Fitting a minibinder to the helices of a metal-dependent hydrolase

One methionine on this target, a metal-dependent hydrolase, has three of the starting binder's phenylalanines gathered around it. It lies on a largely hydrophobic helical surface with charged residues along the edges. The binder is a 66-residue miniprotein with three helices.

Target: MNARGHFLVGAATGIALSLTKQLIQKELYPAREFDFGECATYALVGGGMALVPDLLEPSLRNPNHRQFCHSVVFGGLVLYACCGKHTHSLPVAARDLLAVGAMAYCSHLSVDALTPRSIRFC

Starting binder: MIIKFQIFFIKKFAEDNPGNPKAQKVAKKFEKKFEKAEKEVEKVPDPEVDIIMSIVVTAGLYKNIN

In silico complex, binder last:
Amino acid sequence: MNARGHFLVGAATGIALSLTKQLIQKELYPAREFDFGECATYALVGGGMALVPDLLEPSLRNPNHRQFCHSVVFGGLVLYACCGKHTHSLPVAARDLLAVGAMAYCSHLSVDALTPRSIRFC
Amino acid sequence: MIIKFQIFFIKKFAEDNPGNPKAQKVAKKFEKKFEKAEKEVEKVPDPEVDIIMSIVVTAGLYKNIN
């Protein structure tokens, strides 16, 4: 999948996560108004973060550009770095954005895993 | 794929609100609903179908809230 495709999947991931968060918040606080700014922010963070794997390992001179930064293990490291216990000192809004970015990164890996070449474990 | 990320995000919300029984109950409610939706969708090999199913499930839950 090309960069445009990964951006769109990442942006869709960000939007879906914002909708999920706002679904829970609406149940807790029925008078709450929908925050379209959050959706836009999560879409941009999601789309941008979905491009990062190919920025780290570009394909221009390497036909096997899907190396360690495109691996299952590295996807797990990104999730730990963004969502692990060490992040609990940050405000909730920042931790939510980190989680969005990590899942958008993993969306790129997941889409690549669907291709015949797939991704490596490590 | 996206429904798995949504479930993860719901679990994160519960973890971020310890000691709030209402938040725990609401998070568990939606976690179960998204898990049921994931099982019914099963394996989605096409990213476009994955996106559509995620949006449809989420919108359906939003419509029935409260």
């Amino acid at each position: 999948m090309n960069a445009r495709g990964h951006f769109l999947v990442g942006a869709a991931t960000g939007i879906a996560l914002s909708l999920t968060k706002q679904l829970i918040q609406k149940e807790l606080y029925p008078a709450r108004e929908f925050d379209f700014g959050e959706c836009a922010t999560y879409a941009l963070v999601g789309g941008g973060m979905a491009l990062v794997p190919d920025l780290l390992e570009p394909s221009l001179r390497n036909p096997n550009h899907r190396q360690f930064c495109h691996s299952v293990v590295f996807g797990g490291l990104v999730l730990y770095a963004c969502c692990g216990k060490h992040t609990h000192s940050l405000p909730v809004a920042a931790r939510d954005l980190l989680a969005v970015g990590a899942m958008a990164y993993c969306s790129h890996l997941s889409v690549d895993a669907l291709t015949p070449r797939s991704i490596r474990f490590c | 794929m996206i429904i798995k990320f949504q479930i993860f995000f719901i679990k994160k919300f519960a973890e971020d609100n310890p000691g709030n029984p209402k938040a725990q109950k609401v998070a568990k409610k939606f976690e179960k609903k998204f898990e049921k939706a994931e099982k019914e969708v099963e394996k989605v090999p096409d990213p476009e179908v994955d996106i559509i199913m995620s949006i449809v499930v989420t919108a359906g839950l939003y419509k029935n809230i409260n």

Every structure and every effect on binding here is computed, with no experiment behind it. Each candidate is compared with its parent, the best design so far. Swaps are always in the binder, and the residues they touch belong to the target.

1. Q6L replaces a first-helix glutamine that rests on target Ala16 and hydrogen-bonds to Thr20. The modelled interface deteriorates sharply. Leucine keeps Ala16 and reaches Leu17, but its hydrocarbon side chain cannot make the hydrogen bond, which probably helps hold this helix in place.

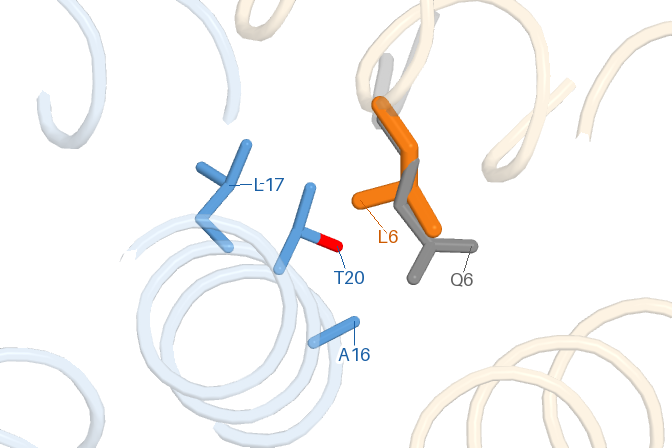
Q6L beside target Ala16, Leu17 and Thr20, with the old side chain gray, the new one orange and target residues blue. Throughout, dashed lines are the polar contacts of just the one model drawn; the discussion ignores those that don't recur across predictions.

2. S54L/Y62F alters the third helix, where Ser54 grazes target Ala16 and Tyr62 lies against Leu23, Lys26 and Phe34. The modelled interface deteriorates. Leu54 settles on Ala16, while Phe62 trades Lys26 for Leu19. The tyrosine hydroxyl may suit this partly polar edge, though either swap could be responsible.

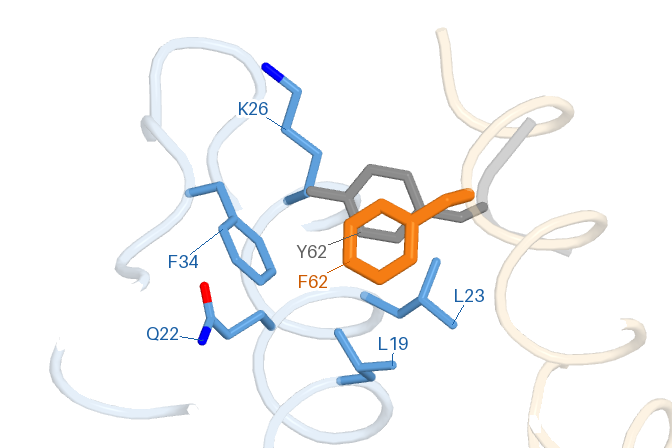
Y62F with target Leu19, Gln22, Leu23, Lys26 and Phe34.

3. Next comes I2W/V26E/P45A/Y62F. Ile2 skims target Thr13 and Ala16, Val26 contacts Ile24, Glu27 and Leu28, Pro45 brushes Leu114, and Tyr62 sits as before. Together the swaps make the modelled interface deteriorate. Trp2 gains a hydrogen bond to Thr13, but Phe62 again loses Lys26. Glu26 gives up Ile24 and brings negative charge near Glu27, whose salt bridge with binder Lys29 disappears, so repulsion is a plausible contributor.

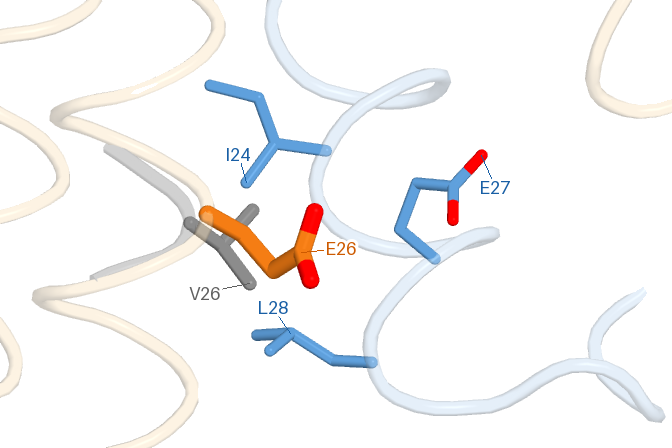
V26E with target Ile24, Glu27 and Leu28.

4. F5N/N66E changes a ring that covers target Thr13, Met103, Cys106 and Ser107, plus the terminal asparagine on Pro30. The modelled interface holds about level. Asn5 retains only Met103 and Glu66 has no lasting partner. Binder Ile2 now meets Ala12 and Thr13, perhaps compensating for the missing ring.

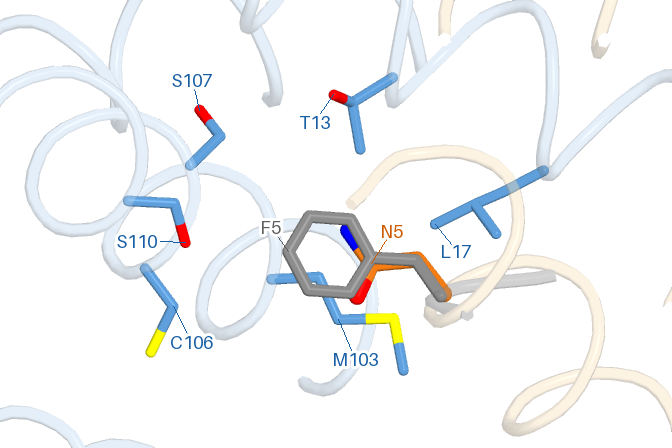
F5N among target Thr13, Leu17, Met103, Cys106, Ser107 and Ser110.

5. F5Q/F9D swaps that ring and Phe9, which nestles among target Leu17, Lys21, Tyr42, Asp96, Ala99, Val100 and Met103. The modelled interface deteriorates severely, and no reliable binding arrangement emerges. Since position 5 has just tolerated a polar residue, suspicion falls on Asp9, which would put a charge in a greasy pocket beside Asp96.

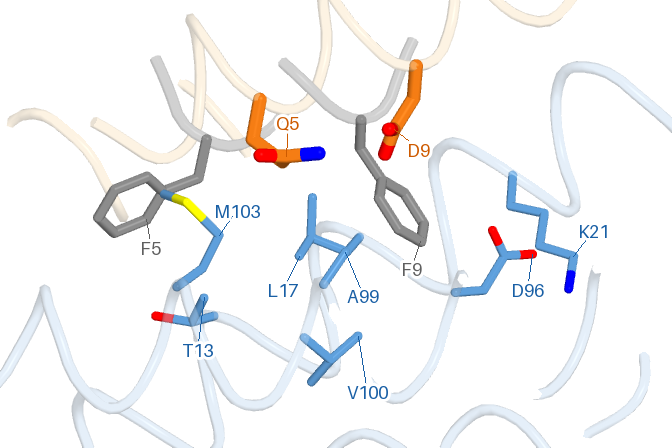
F9D and F5Q with target Thr13, Leu17, Lys21, Asp96, Ala99, Val100 and Met103.

6. F5Y adds a hydroxyl to the ring lying over target Thr13, Met103, Cys106 and Ser107. There is little change in the modelled interface. Tyrosine keeps that packing and hydrogen-bonds to Ser110 and the backbone of Cys106 and Ser107. These bonds may only repay the cost of displacing water.

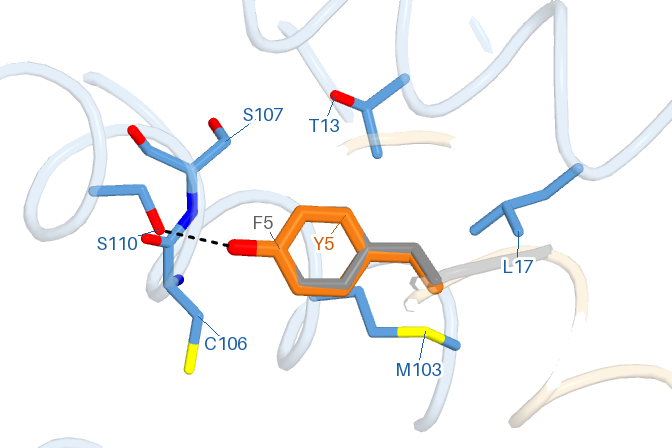
F5Y among target Thr13, Leu17, Met103, Cys106, Ser107 and Ser110.

7. P47E replaces a third-helix proline that leans on target Met1 and Val111. The modelled interface improves, making this the new parent. Glu47 hardly reaches either residue, and binder Ile2 picks up Ala12. The contacts offer no clear explanation for the gain.

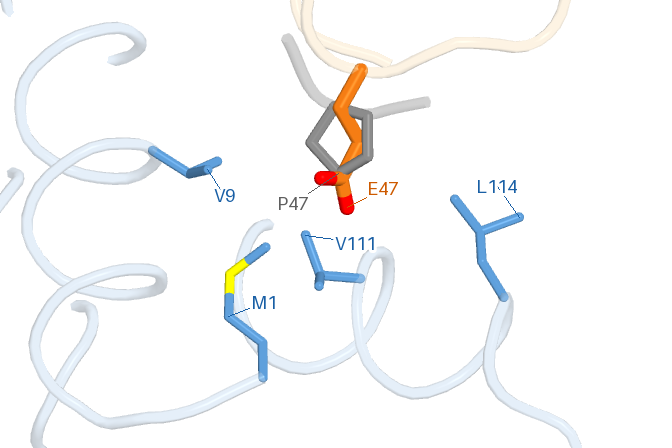
P47E near target Met1, Val9, Val111 and Leu114.

8. V26E/E47R changes the valine on target Ile24, Glu27 and Leu28, and the glutamate that skims Met1 and Val111. Here the modelled interface deteriorates. Arg47 makes only glancing contact, while Glu26 once more loses Ile24 and sits close to Glu27. The repetition hints that an acid fits poorly at 26, although this swap is not isolated.

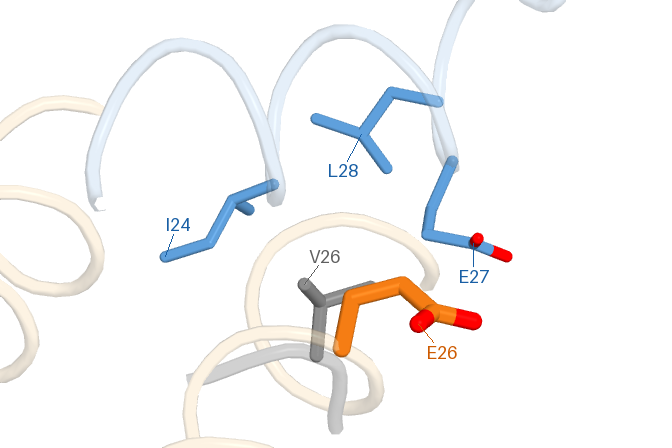
V26E beside target Ile24, Glu27 and Leu28.

9. In T58Y/I65R, the outgoing threonine touches target Leu19 and Leu23, and the isoleucine touches Lys26 and Glu27. The modelled interface deteriorates badly. Neither replacement keeps a steady contact. The larger side chains may not fit, pushing this side of the binder away.

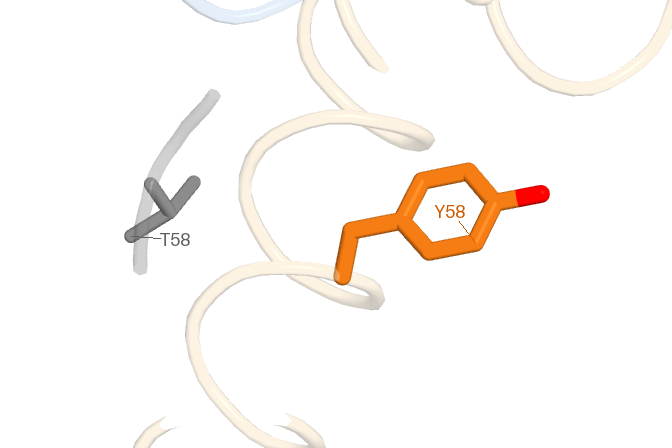
T58Y, with the old binder overlaid on the new pose and no target residue near enough to draw.

10. F5T/Q6H edits two neighbors: Phe5, on the patch around target Met103, and Gln6, on Ala16 and Thr20. The result is a modelled interface that deteriorates. His6 preserves the Thr20 hydrogen bond and Thr5 touches Thr13, Leu17 and Met103. Binder Phe9, however, loses Ala99, Val100 and Met103, suggesting the pair unsettles it.

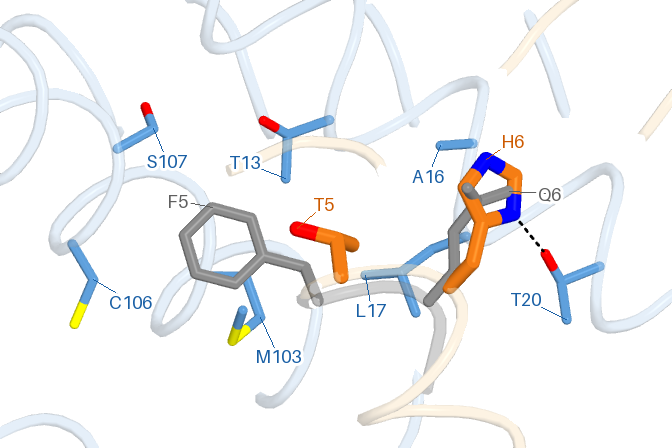
F5T and Q6H with target Thr13, Ala16, Leu17, Thr20, Met103, Cys106 and Ser107.

11. N20D/I65A pairs a loop asparagine that has no regular target partner with the isoleucine on target Lys26 and Glu27. The modelled interface improves, and both swaps enter the parent. Asp20 stays clear of the target and Ala65 keeps Lys26. Binder Asn66 now packs against Glu27 and Pro30 and hydrogen-bonds to the Glu27 backbone, possibly because alanine leaves it room.

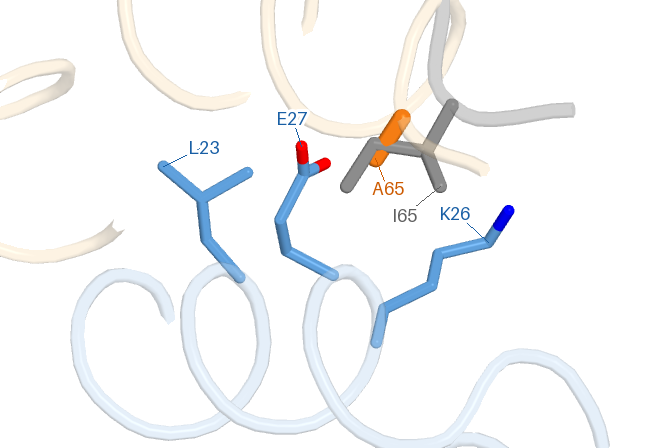
I65A with target Leu23, Lys26 and Glu27.

12. In D16N/V26A/P45I/L61V, Asp16 starts salt-bridged to target Arg95 and close to Asp96. Val26 touches Ile24, Glu27 and Leu28, Pro45 has no firm contact, and Leu61 meets Leu23. The modelled interface deteriorates steeply. Asn16 hydrogen-bonds to Arg95 and Asp96, Ala26 keeps only Leu28, Ile45 stays free and Val61 retains Leu23. Losing both the charge pair and hydrophobic bulk could explain the drop.

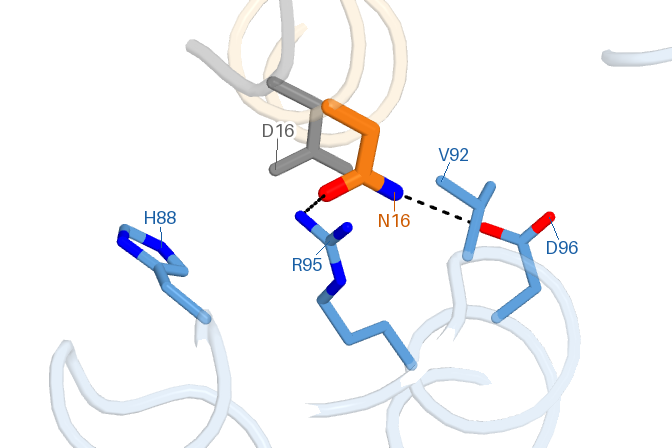
D16N with target His88, Val92, Arg95 and Asp96.

13. F13Y modifies the first-helix ring resting on target Ile24 and Leu28. The modelled interface is essentially unchanged. Tyrosine keeps both contacts and forms no new hydrogen bond, so the ring seems to do the work.

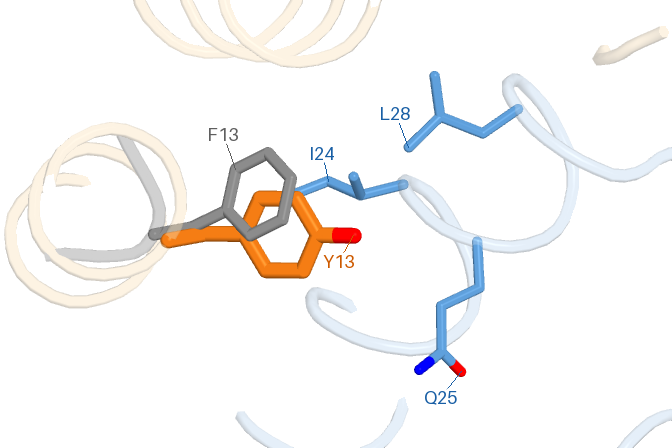
F13Y with target Ile24, Gln25 and Leu28.

14. F8L/K22R/S54A/L61V replaces Phe8 on target Cys83 and Met103, Lys22 on Leu28, Ser54 at the fringe of Ala16, and Leu61 on Leu23. With these four, the modelled interface deteriorates. Arg22 adds a hydrogen bond to the Leu28 backbone and Val61 keeps Leu23, but Leu8 loses Cys83 and Ala54 loses touch. Several smaller side chains may add up to looser packing.

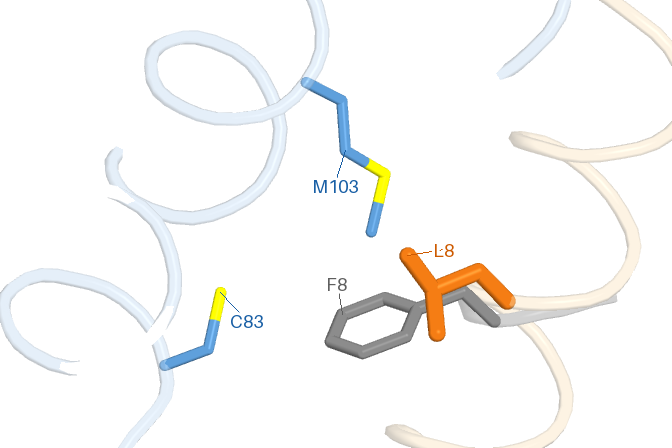
F8L with target Cys83 and Met103.

15. E15K/P18K/E47K/A65I changes Glu15 and Pro18, which lack steady target contacts, along with Glu47, now on target Val9, and Ala65 on Lys26. The modelled interface deteriorates. Of the lysines, only Lys47 finds a partner, target Met1. Ile65 reaches Leu23, Lys26 and Glu27, but binder Asn66 loses its hold on Glu27. Crowding at the tail or the added positive charge could be to blame.

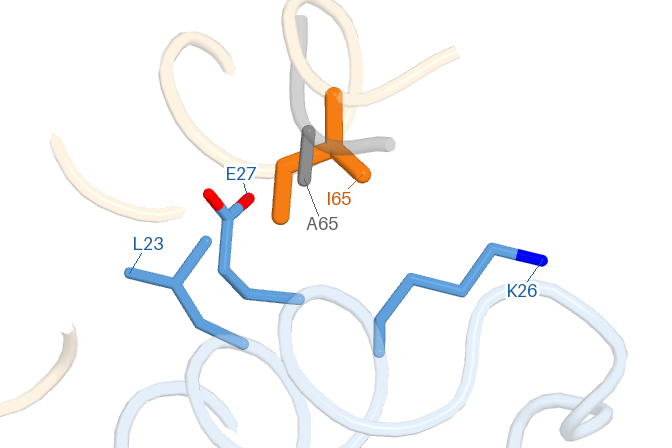
A65I with target Leu23, Lys26 and Glu27.

16. F8I exchanges the ring on target Cys83 and Met103 for a branched chain. The modelled interface stays much the same. Ile8 touches only Met103, so the Cys83 contact looks dispensable, and its loss alone is unlikely to explain candidate 14.

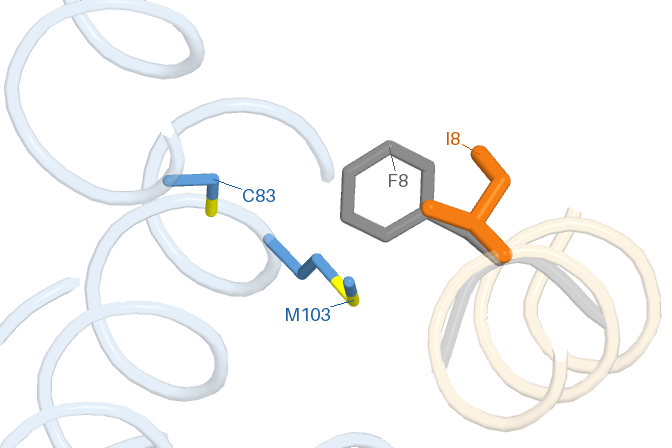
F8I with target Cys83 and Met103.

17. I3L/F30E/V57L/G60L involves three residues without steady target contact, plus Phe30, which lies on target Leu23, Ile24 and Glu27. The modelled interface improves, and all four swaps carry forward. The leucines stay off the target, and Glu30 loses Ile24 while approaching the like-charged Glu27. Binder Tyr62 gains a hydrogen bond from its backbone to Lys26, though Asn66 lets go of Glu27. These contacts hardly account for the result, but leucine favors a helix far more than glycine and may steady the binder.

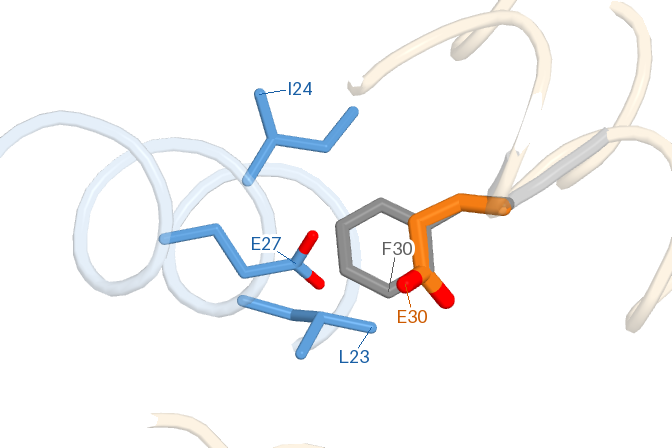
F30E with target Leu23, Ile24 and Glu27.

18. F8M/K29R changes Phe8, on target Cys83 and Met103, and Lys29, salt-bridged to Glu27. The modelled interface neither improves nor deteriorates appreciably. Met8 keeps Met103 and trades Cys83 for Leu79, while Arg29 preserves the bridge. Each apparently does its predecessor's job.

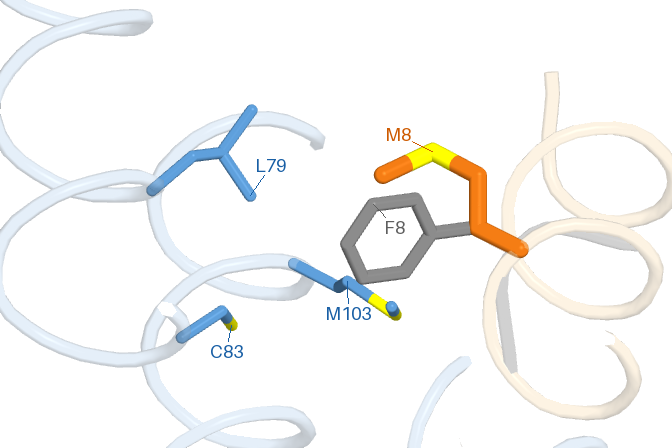
F8M with target Leu79, Cys83 and Met103.

The best design is candidate 17. It carries I3L/N20D/F30E/P47E/V57L/G60L/I65A, and its confidently modelled interface is greatly improved over the start.

Final binder: MILKFQIFFIKKFAEDNPGDPKAQKVAKKEEKKFEKAEKEVEKVPDEEVDIIMSIVLTALLYKNAN

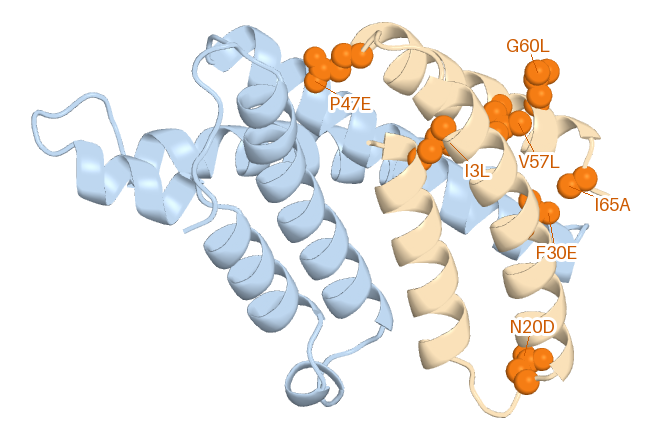
The final complex, with the target pale blue, the binder pale orange and side chains that differ from the start as orange spheres.

What does this target want? The predictions favor a hydrophobic face on the binder's first helix, with Phe9 among target Leu17, Ala99 and Val100, and an aromatic ring at 13 over Ile24 and Leu28. Binder position 6 appears to need a hydrogen-bonding side chain for Thr20, the clearest lesson from any single swap. Position 8 accepts several hydrophobic residues against Met103, and position 5 is fairly forgiving.

Around that core, with less certainty because the swaps came in groups, the predictions favor keeping binder Asp16 opposite target Arg95, a positive residue at 29 opposite Glu27, Val26 on Ile24 and Leu28, and Leu61 and Tyr62 on Leu23. They also favor glutamate at 47, a small residue at 65 and possibly helix-forming residues away from the interface. They argue against leucine at 6, acids at 9 or 26, and bulky replacements at 58 and 65 together.